Biochemist: What are the two sequences?

Structural biologist: The target is a hydroxyacylglutathione hydrolase C-terminal domain-containing protein from Hyphomicrobiales, possibly just one domain of it: GRLFERPAADMWHSFQKLMALPDDTKVYFGHEYTLANARFALTVDPDNAVLSERAARVEKARQANEFTIPTTIGLEKQTNPYMRVVDAGIRRHLGLETASDADVFAEIRTRKDNF

The starting design is a 94-residue minibinder: MDPERYEIARMAARDFLADPGAPIVLLLDEDALDLAFELDPPTPTEDGYDLWSESAGRLRLFRDGDDVVLTIRPAADPDREIVFRFSLAELRRR

The two are predicted to dock like this:
């Protein structure tokens, strides 16, 4: 992870707040943040078709030096694994079918830190 | 200044000024993961807006002559200040 990233529990609280926002809330990430998130997300959520389509769009935009922002909270909720900790496919992929939501979040963060 | 970060900040500032009541989320770099404009309602000031969040930090957007200035002080590093300056023409650009 980055030098100044918050502890996993604080980060989990932040994502819970973000998930409560209206789906049409605009989100402004850096080009690198969006691409890095898409690439990582496919490692833990490989069967997610919305994510695969989003990742392809982000890759194409990066190749063309085009911005992929703003995006929305709605799209993040469909593609961001930090907002998808309840997903059965992700849980199966991680081997955490019966873990708490917080434990799934922490595992995803650990994998991101090592990515 | 990284041109990508500048453009991200410009688009966020433009969209915020068009609708200050709408929530937006701004993530500029590894030190600013927590900055979200919506956590508290914006407080109007004489020259713009002041947004504050205990967990994310402080964001100010204000007019300075013919420019608009965006300053960010992350909660994680409150001695650090990130500053963007835009002309009014720059903010109007699509």
């Amino acid at each position: 992870g980055r030098l100044f990233e918050r502890p996993a529990a604080d980060m989990w609280h932040s994502f819970q707040k973000l998930m409560a926002l209206p789906d049409d809330t605009k989100v402004y990430f850096g080009h690198e943040y969006t691409l890095a998130n898409a690439r990582f997300a496919l490692t833990v959520d490989p069967d997610n078709a919305v994510l695969s389509e989003r990742a392809a769009r982000v890759e194409k935009a990066r190749q063309a030096n085009e911005f992929t922002i703003p995006t929305t909270i709605g799209l993040e909720k469909q593609t961001n694994p930090y907002m998808r900790v309840v997903d059965a496919g992700i849980r199966r992929h991680l081997g955490l079918e019966t873990a708490s939501d917080a434990d799934v979040f922490a595992e995803i963060r650990t994998r991101k830190d090592n990515f | 200044m990284d041109p990508e970060r500048y453009e991200i900040a410009r688009m966020a500032a433009r969209d915020f000024l068009a609708d200050p009541g709408a929530p937006i989320v701004l993530l500029l770099d590894e030190d600013a993961l927590d900055l979200a404009f919506e956590l508290d309602p914006p407080t109007p000031t004489e020259d713009g807006y002041d947004l504050w969040s205990e967990s994310a930090g402080r964001l100010r957007l204000f007019r300075d002559g013919d420019d608009v200035v965006l300053t960010i002080r992350p909660a994680a590093d409150p001695d650090r200040e990130i500053v963007f300056r835009f002309s009014l023409a720059e903010l109007r650009r699509r």

Biochemist: Where do they meet?

Structural biologist: The binder's first strand pairs with the target strand around K26 to Y28, while its first helix lies against target Y28, F67 and I69. All structures and binding effects here are computed, and none is measured.

Biochemist: What does the first step, I24M, do?

Structural biologist: It is predicted to stabilize the complex and becomes the current lead. Both side chains touch target Y28 from the first strand, so the contacts don't explain the gain.

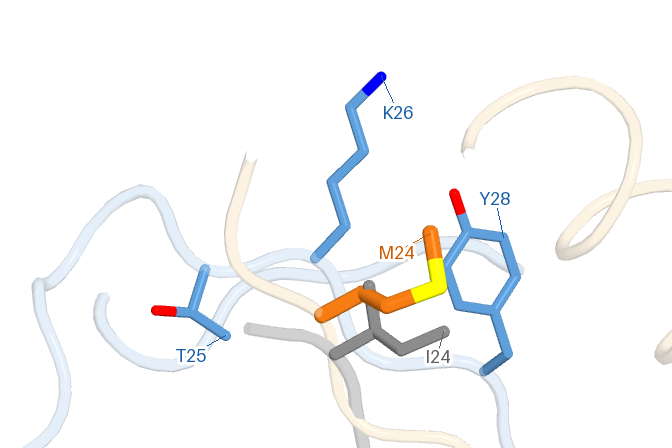
Binder I24M near target T25, K26 and Y28, with the old side chain gray, the new one orange and target residues blue. Each close-up shows one of several predicted models, with close polar atoms joined by dashes; the text counts only contacts that most of the models share.

Biochemist: And D15V+V25I+D29E+A32L?

Structural biologist: Predicted affinity is far lower, with no reliable pose, so we keep the lead. Valine cannot make binder D15's hydrogen bond to target Y28, which may matter, but no mutation is isolated.

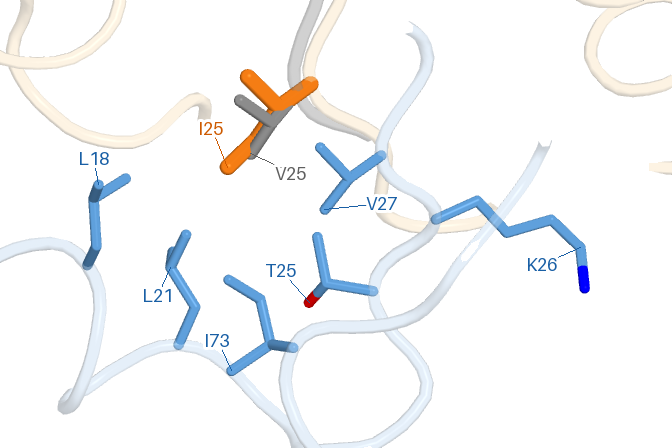
Binder V25I with target L18, L21 and T25 to V27.

Biochemist: What about L33Y?

Structural biologist: Predicted affinity is essentially unchanged, and the lead stays. Neither residue makes lasting target contact from this second-strand position.

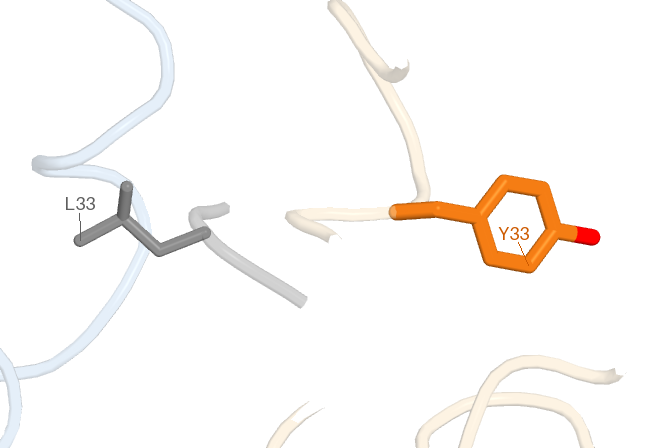
Binder L33Y, the old binder overlaid on the new pose, with no target residue close enough to draw.

Biochemist: And M11R+L27I+L33Y+D34L?

Structural biologist: This is predicted to bind more tightly, and all four carry forward. In the helix, arginine keeps methionine's contacts with target Y28, F67 and I69 and adds a hydrogen bond to I69's backbone. Binder I27 adds a backbone bond to target G30, while positions 33 and 34 make no stable contact. The new bonds may help, though credit can't be divided.

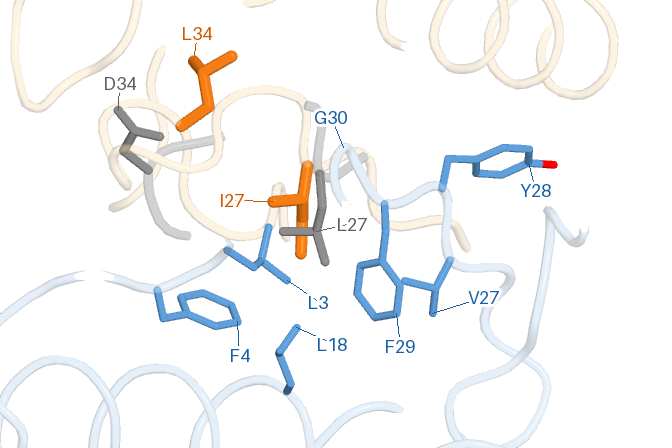
Binder L27I+D34L with target L3, F4, L18 and V27 to G30.

Biochemist: How does L28I+A32G+P42A+A56S fare?

Structural biologist: Predicted affinity is higher, making this the current lead. The mutated residues hardly reach the target, and the bond to target G30 goes. However, binder V25, Y33 and L34 now meet target L21, R6 and F29 respectively, suggesting an indirect benefit.

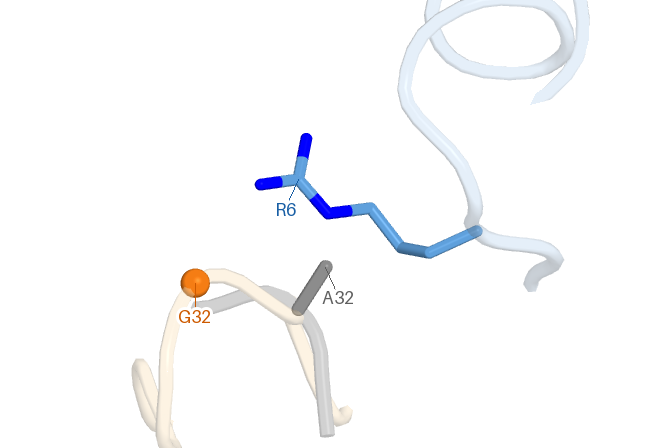
Binder A32G near target R6, with the old binder overlaid on the new pose.

Biochemist: And E4K+E7L+I8F+G32A?

Structural biologist: The set is predicted to destabilize the complex greatly and is dropped. In the lead, binder E4 and E7 touch target F67, and binder I8 nestles against target Y28 to G30 and I69. Phenylalanine might crowd that spot, but no trustworthy pose emerges to test the idea.

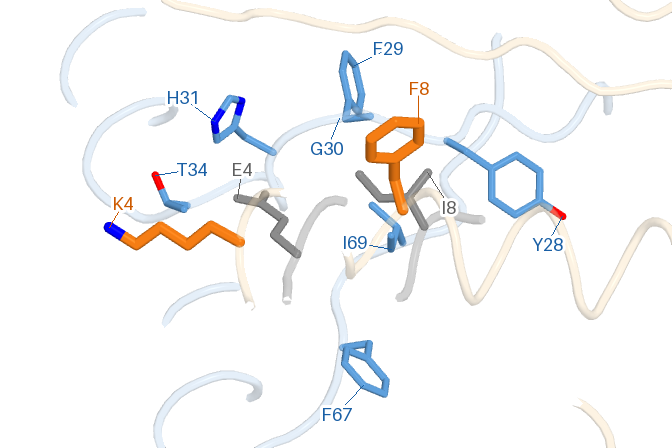
Binder I8F+E4K with target Y28 to H31, T34, F67 and I69.

Biochemist: What happens with D15F?

Structural biologist: It is predicted to bind much more weakly, so aspartate stays. The ring touches target K26 and Y28 but cannot replace the helix's hydrogen bond to Y28, which probably matters more than added nonpolar surface.

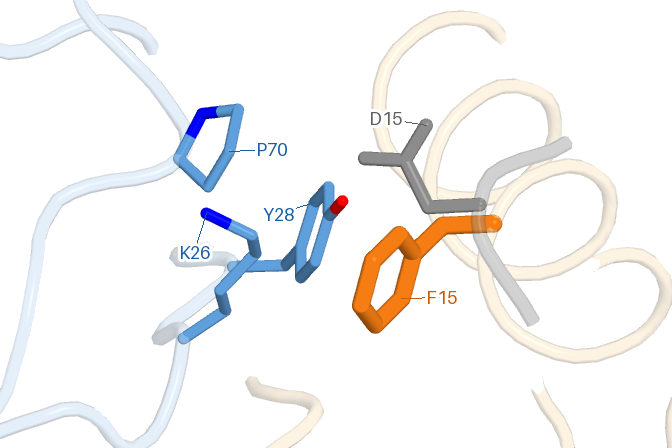
Binder D15F with target K26, Y28 and P70.

Biochemist: And R11P?

Structural biologist: Predicted affinity is much lower, and we keep arginine. The hydrogen bond to target I69's backbone disappears and the pose moves. Proline, lacking a backbone NH, may also distort the helix.

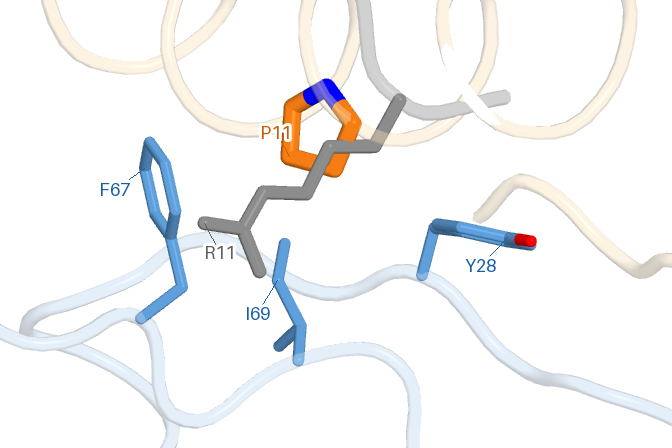
Binder R11P with target Y28, F67 and I69.

Biochemist: What about M24F?

Structural biologist: That is predicted to destabilize the complex strongly, leaving the lead in place. Phenylalanine touches target Y28 but loses K26, and the binder shifts, giving up contacts with target R6, L21 and F29. A rigid ring may be too bulky here.

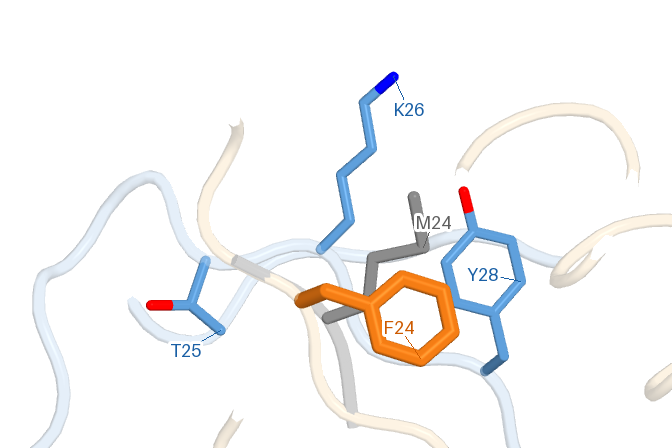
Binder M24F with target T25, K26 and Y28.

Biochemist: And P23V+I27M+Y33P+L34P?

Structural biologist: Predicted affinity is far lower, so none is kept. The pose changes, binder position 27 loses target L18, and position 34 trades target F29 for S14 and L18. Consecutive prolines could disrupt the second strand, though they aren't tested separately.

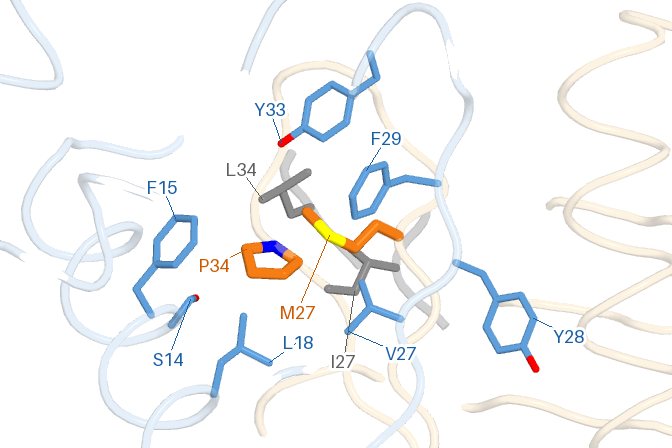
Binder I27M+L34P with target S14, F15, L18, V27 to F29 and Y33.

Biochemist: How about A12V+P23I+L51K+S53D?

Structural biologist: The combination is predicted to bind more weakly and is set aside. Binder I23 reaches target P22, and binder D53 forms a salt bridge with target K17, but binder I8 and R11 lose target Y28. Perhaps the larger V12 nudges the helix off that ring.

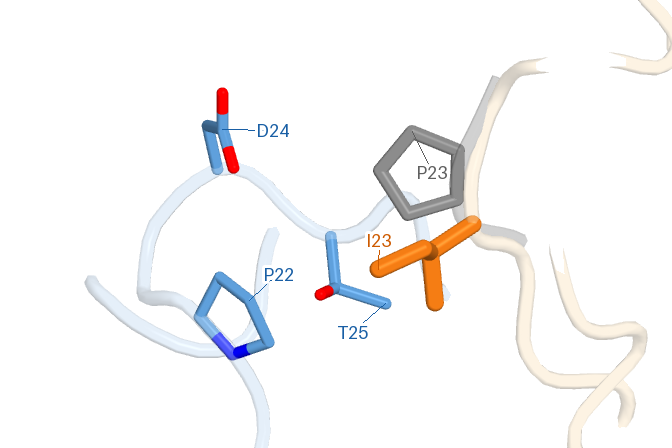
Binder P23I with target P22, D24 and T25.

Biochemist: And V25Q?

Structural biologist: Predicted affinity is lower, so valine remains. Glutamine preserves the backbone pairing with target K26 and Y28, but puts a polar amide among target L18, L21 and V27, probably a poor match for those greasy side chains.

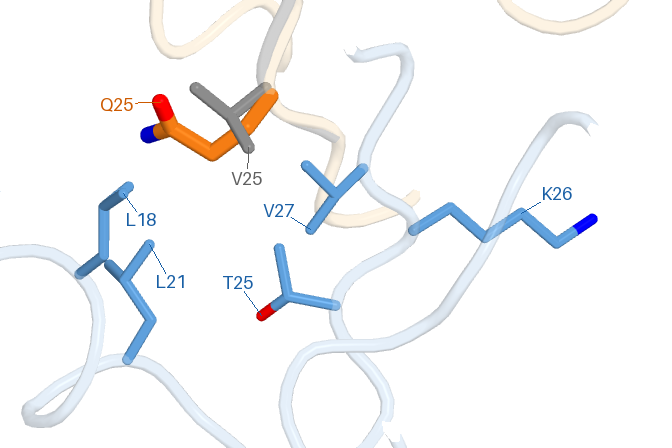
Binder V25Q with target L18, L21 and T25 to V27.

Biochemist: What does L34W do?

Structural biologist: It is predicted to stabilize the complex and joins the current lead. Leucine touches only target F29, whereas tryptophan also reaches S14 and F15. Its broad ring plausibly fills this partly aromatic surface better.

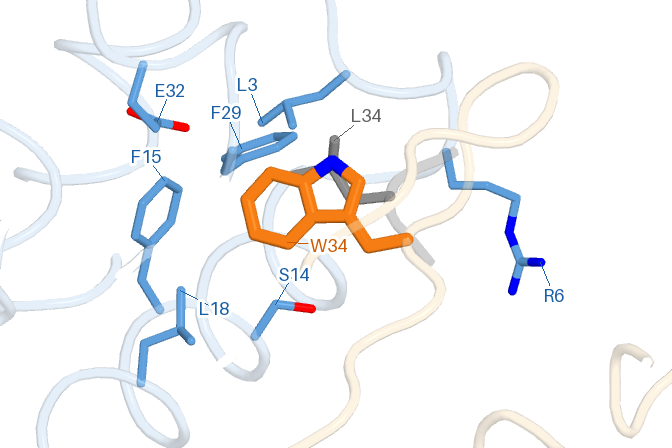
Binder L34W with target L3, R6, S14, F15, L18, F29 and E32.

Biochemist: And G32L?

Structural biologist: This is predicted to bind more weakly, and glycine stays. Leucine only grazes target L3, the pose moves, and binder R11 loses a hydrogen bond to target F67's backbone. The loop may need glycine's small size or flexibility.

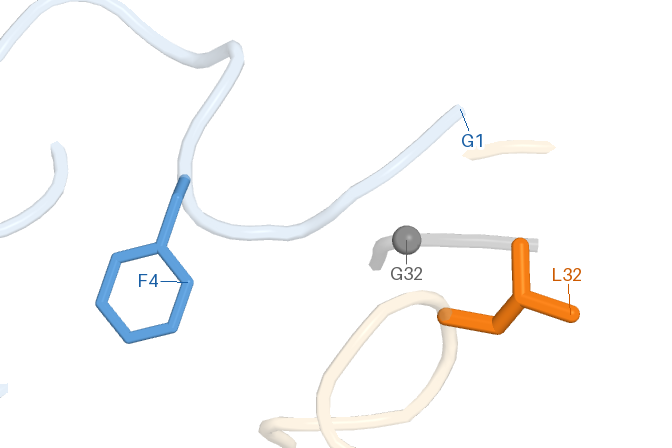
Binder G32L with target G1 and F4.

Biochemist: What about A12R?

Structural biologist: Predicted affinity is sharply lower, so we retain alanine. Arginine still touches target Y28, but binder R11 loses its bond to target F67, and binder V25 loses target L21 and V27. Space beside Y28 seems limited.

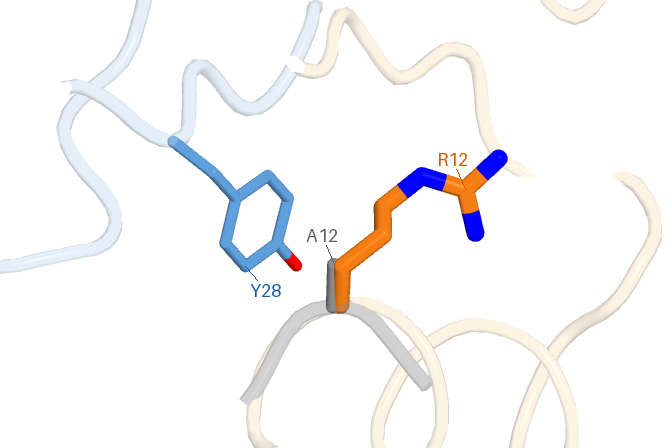
Binder A12R with target Y28.

Biochemist: And E4R+I8V+M24I+V25A?

Structural biologist: Together they are predicted to destabilize the complex, and the lead stands. Binder position 4 loses its salt bridge to target R62, and A25 keeps its backbone pairing but no longer packs against target L21, T25 or V27. Positions 8 and 24 keep their partners. Either loss could contribute.

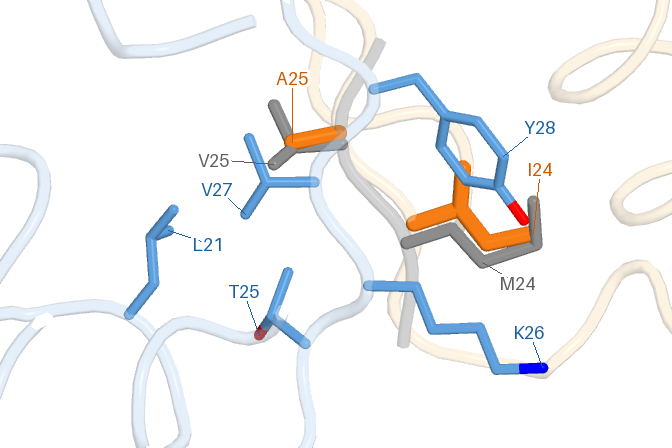
Binder V25A+M24I with target L21 and T25 to Y28.

Biochemist: How does M24G fare?

Structural biologist: It is predicted to bind more tightly and becomes the current lead. Glycine gives up target Y28, yet binder V25 gains target L18, and binder G32 and Y33 form hydrogen bonds to the backbones of target A8 and E5. The binder may settle differently, but since methionine outdoes isoleucine here, size alone isn't the explanation.

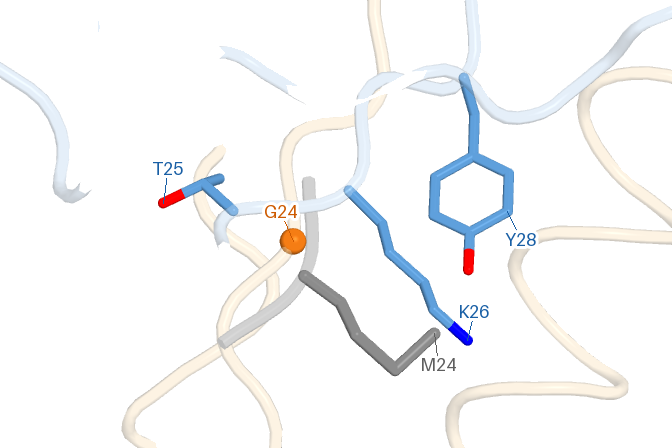
Binder M24G with target T25, K26 and Y28.

Biochemist: And A75N?

Structural biologist: Predicted affinity is lower, and alanine stays. This loop residue loses its contact with target R2 and its backbone hydrogen bond to target E5, and the new bonds from binder G32 and Y33 vanish too. Asparagine may not fit so close to the target.

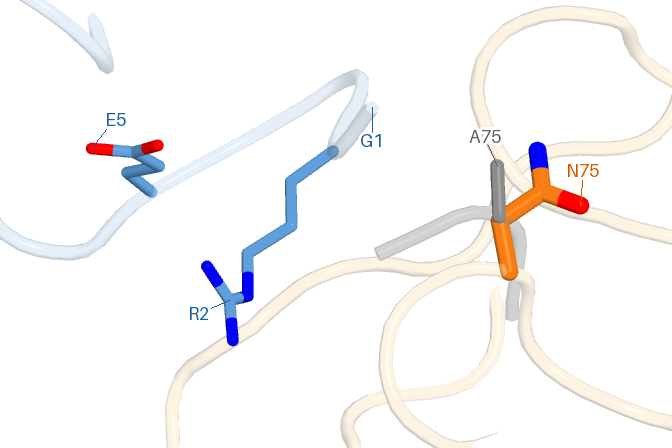
Binder A75N with target G1, R2 and E5.

Biochemist: Which design is best overall?

Structural biologist: The lead carrying M24G, with a confidently modelled interface and far higher predicted affinity than the start: MDPERYEIARRAARDFLADPGAPGVLIIDEDGYWLAFELDPATPTEDGYDLWSESSGRLRLFRDGDDVVLTIRPAADPDREIVFRFSLAELRRR

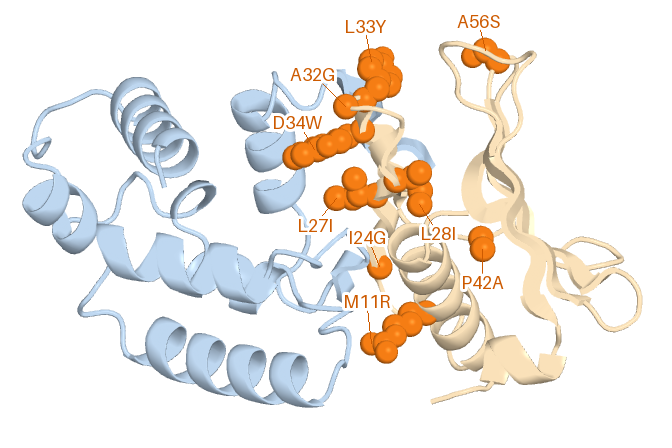
The final complex, target pale blue and binder pale orange, with side chains that differ from the start as orange spheres.

Biochemist: So what does this target want from a binder?

Structural biologist: The predictions favor backbone pairing in two places: binder P23, V25 and I27 along target K26 to Y28, and binder G32 to E38 along target G1 to A8. They favor nonpolar side chains at binder 25 and 27, against target L18, L21, V27 and F29, and tryptophan at 34, reaching target F29.

On the binder's helix, they favor I8 against target Y28 to G30 and I69, a small residue at 12, aspartate at 15 to hydrogen-bond with target Y28, and arginine at 11 to reach the backbones of target F67 and I69. Glycine suits binder 24 and 32, and alanine suits 75. They argue against bulk at 12 and 32, phenylalanine at 15 or 24, a polar side chain at 25, and proline in the interface helix or, less certainly, the second strand.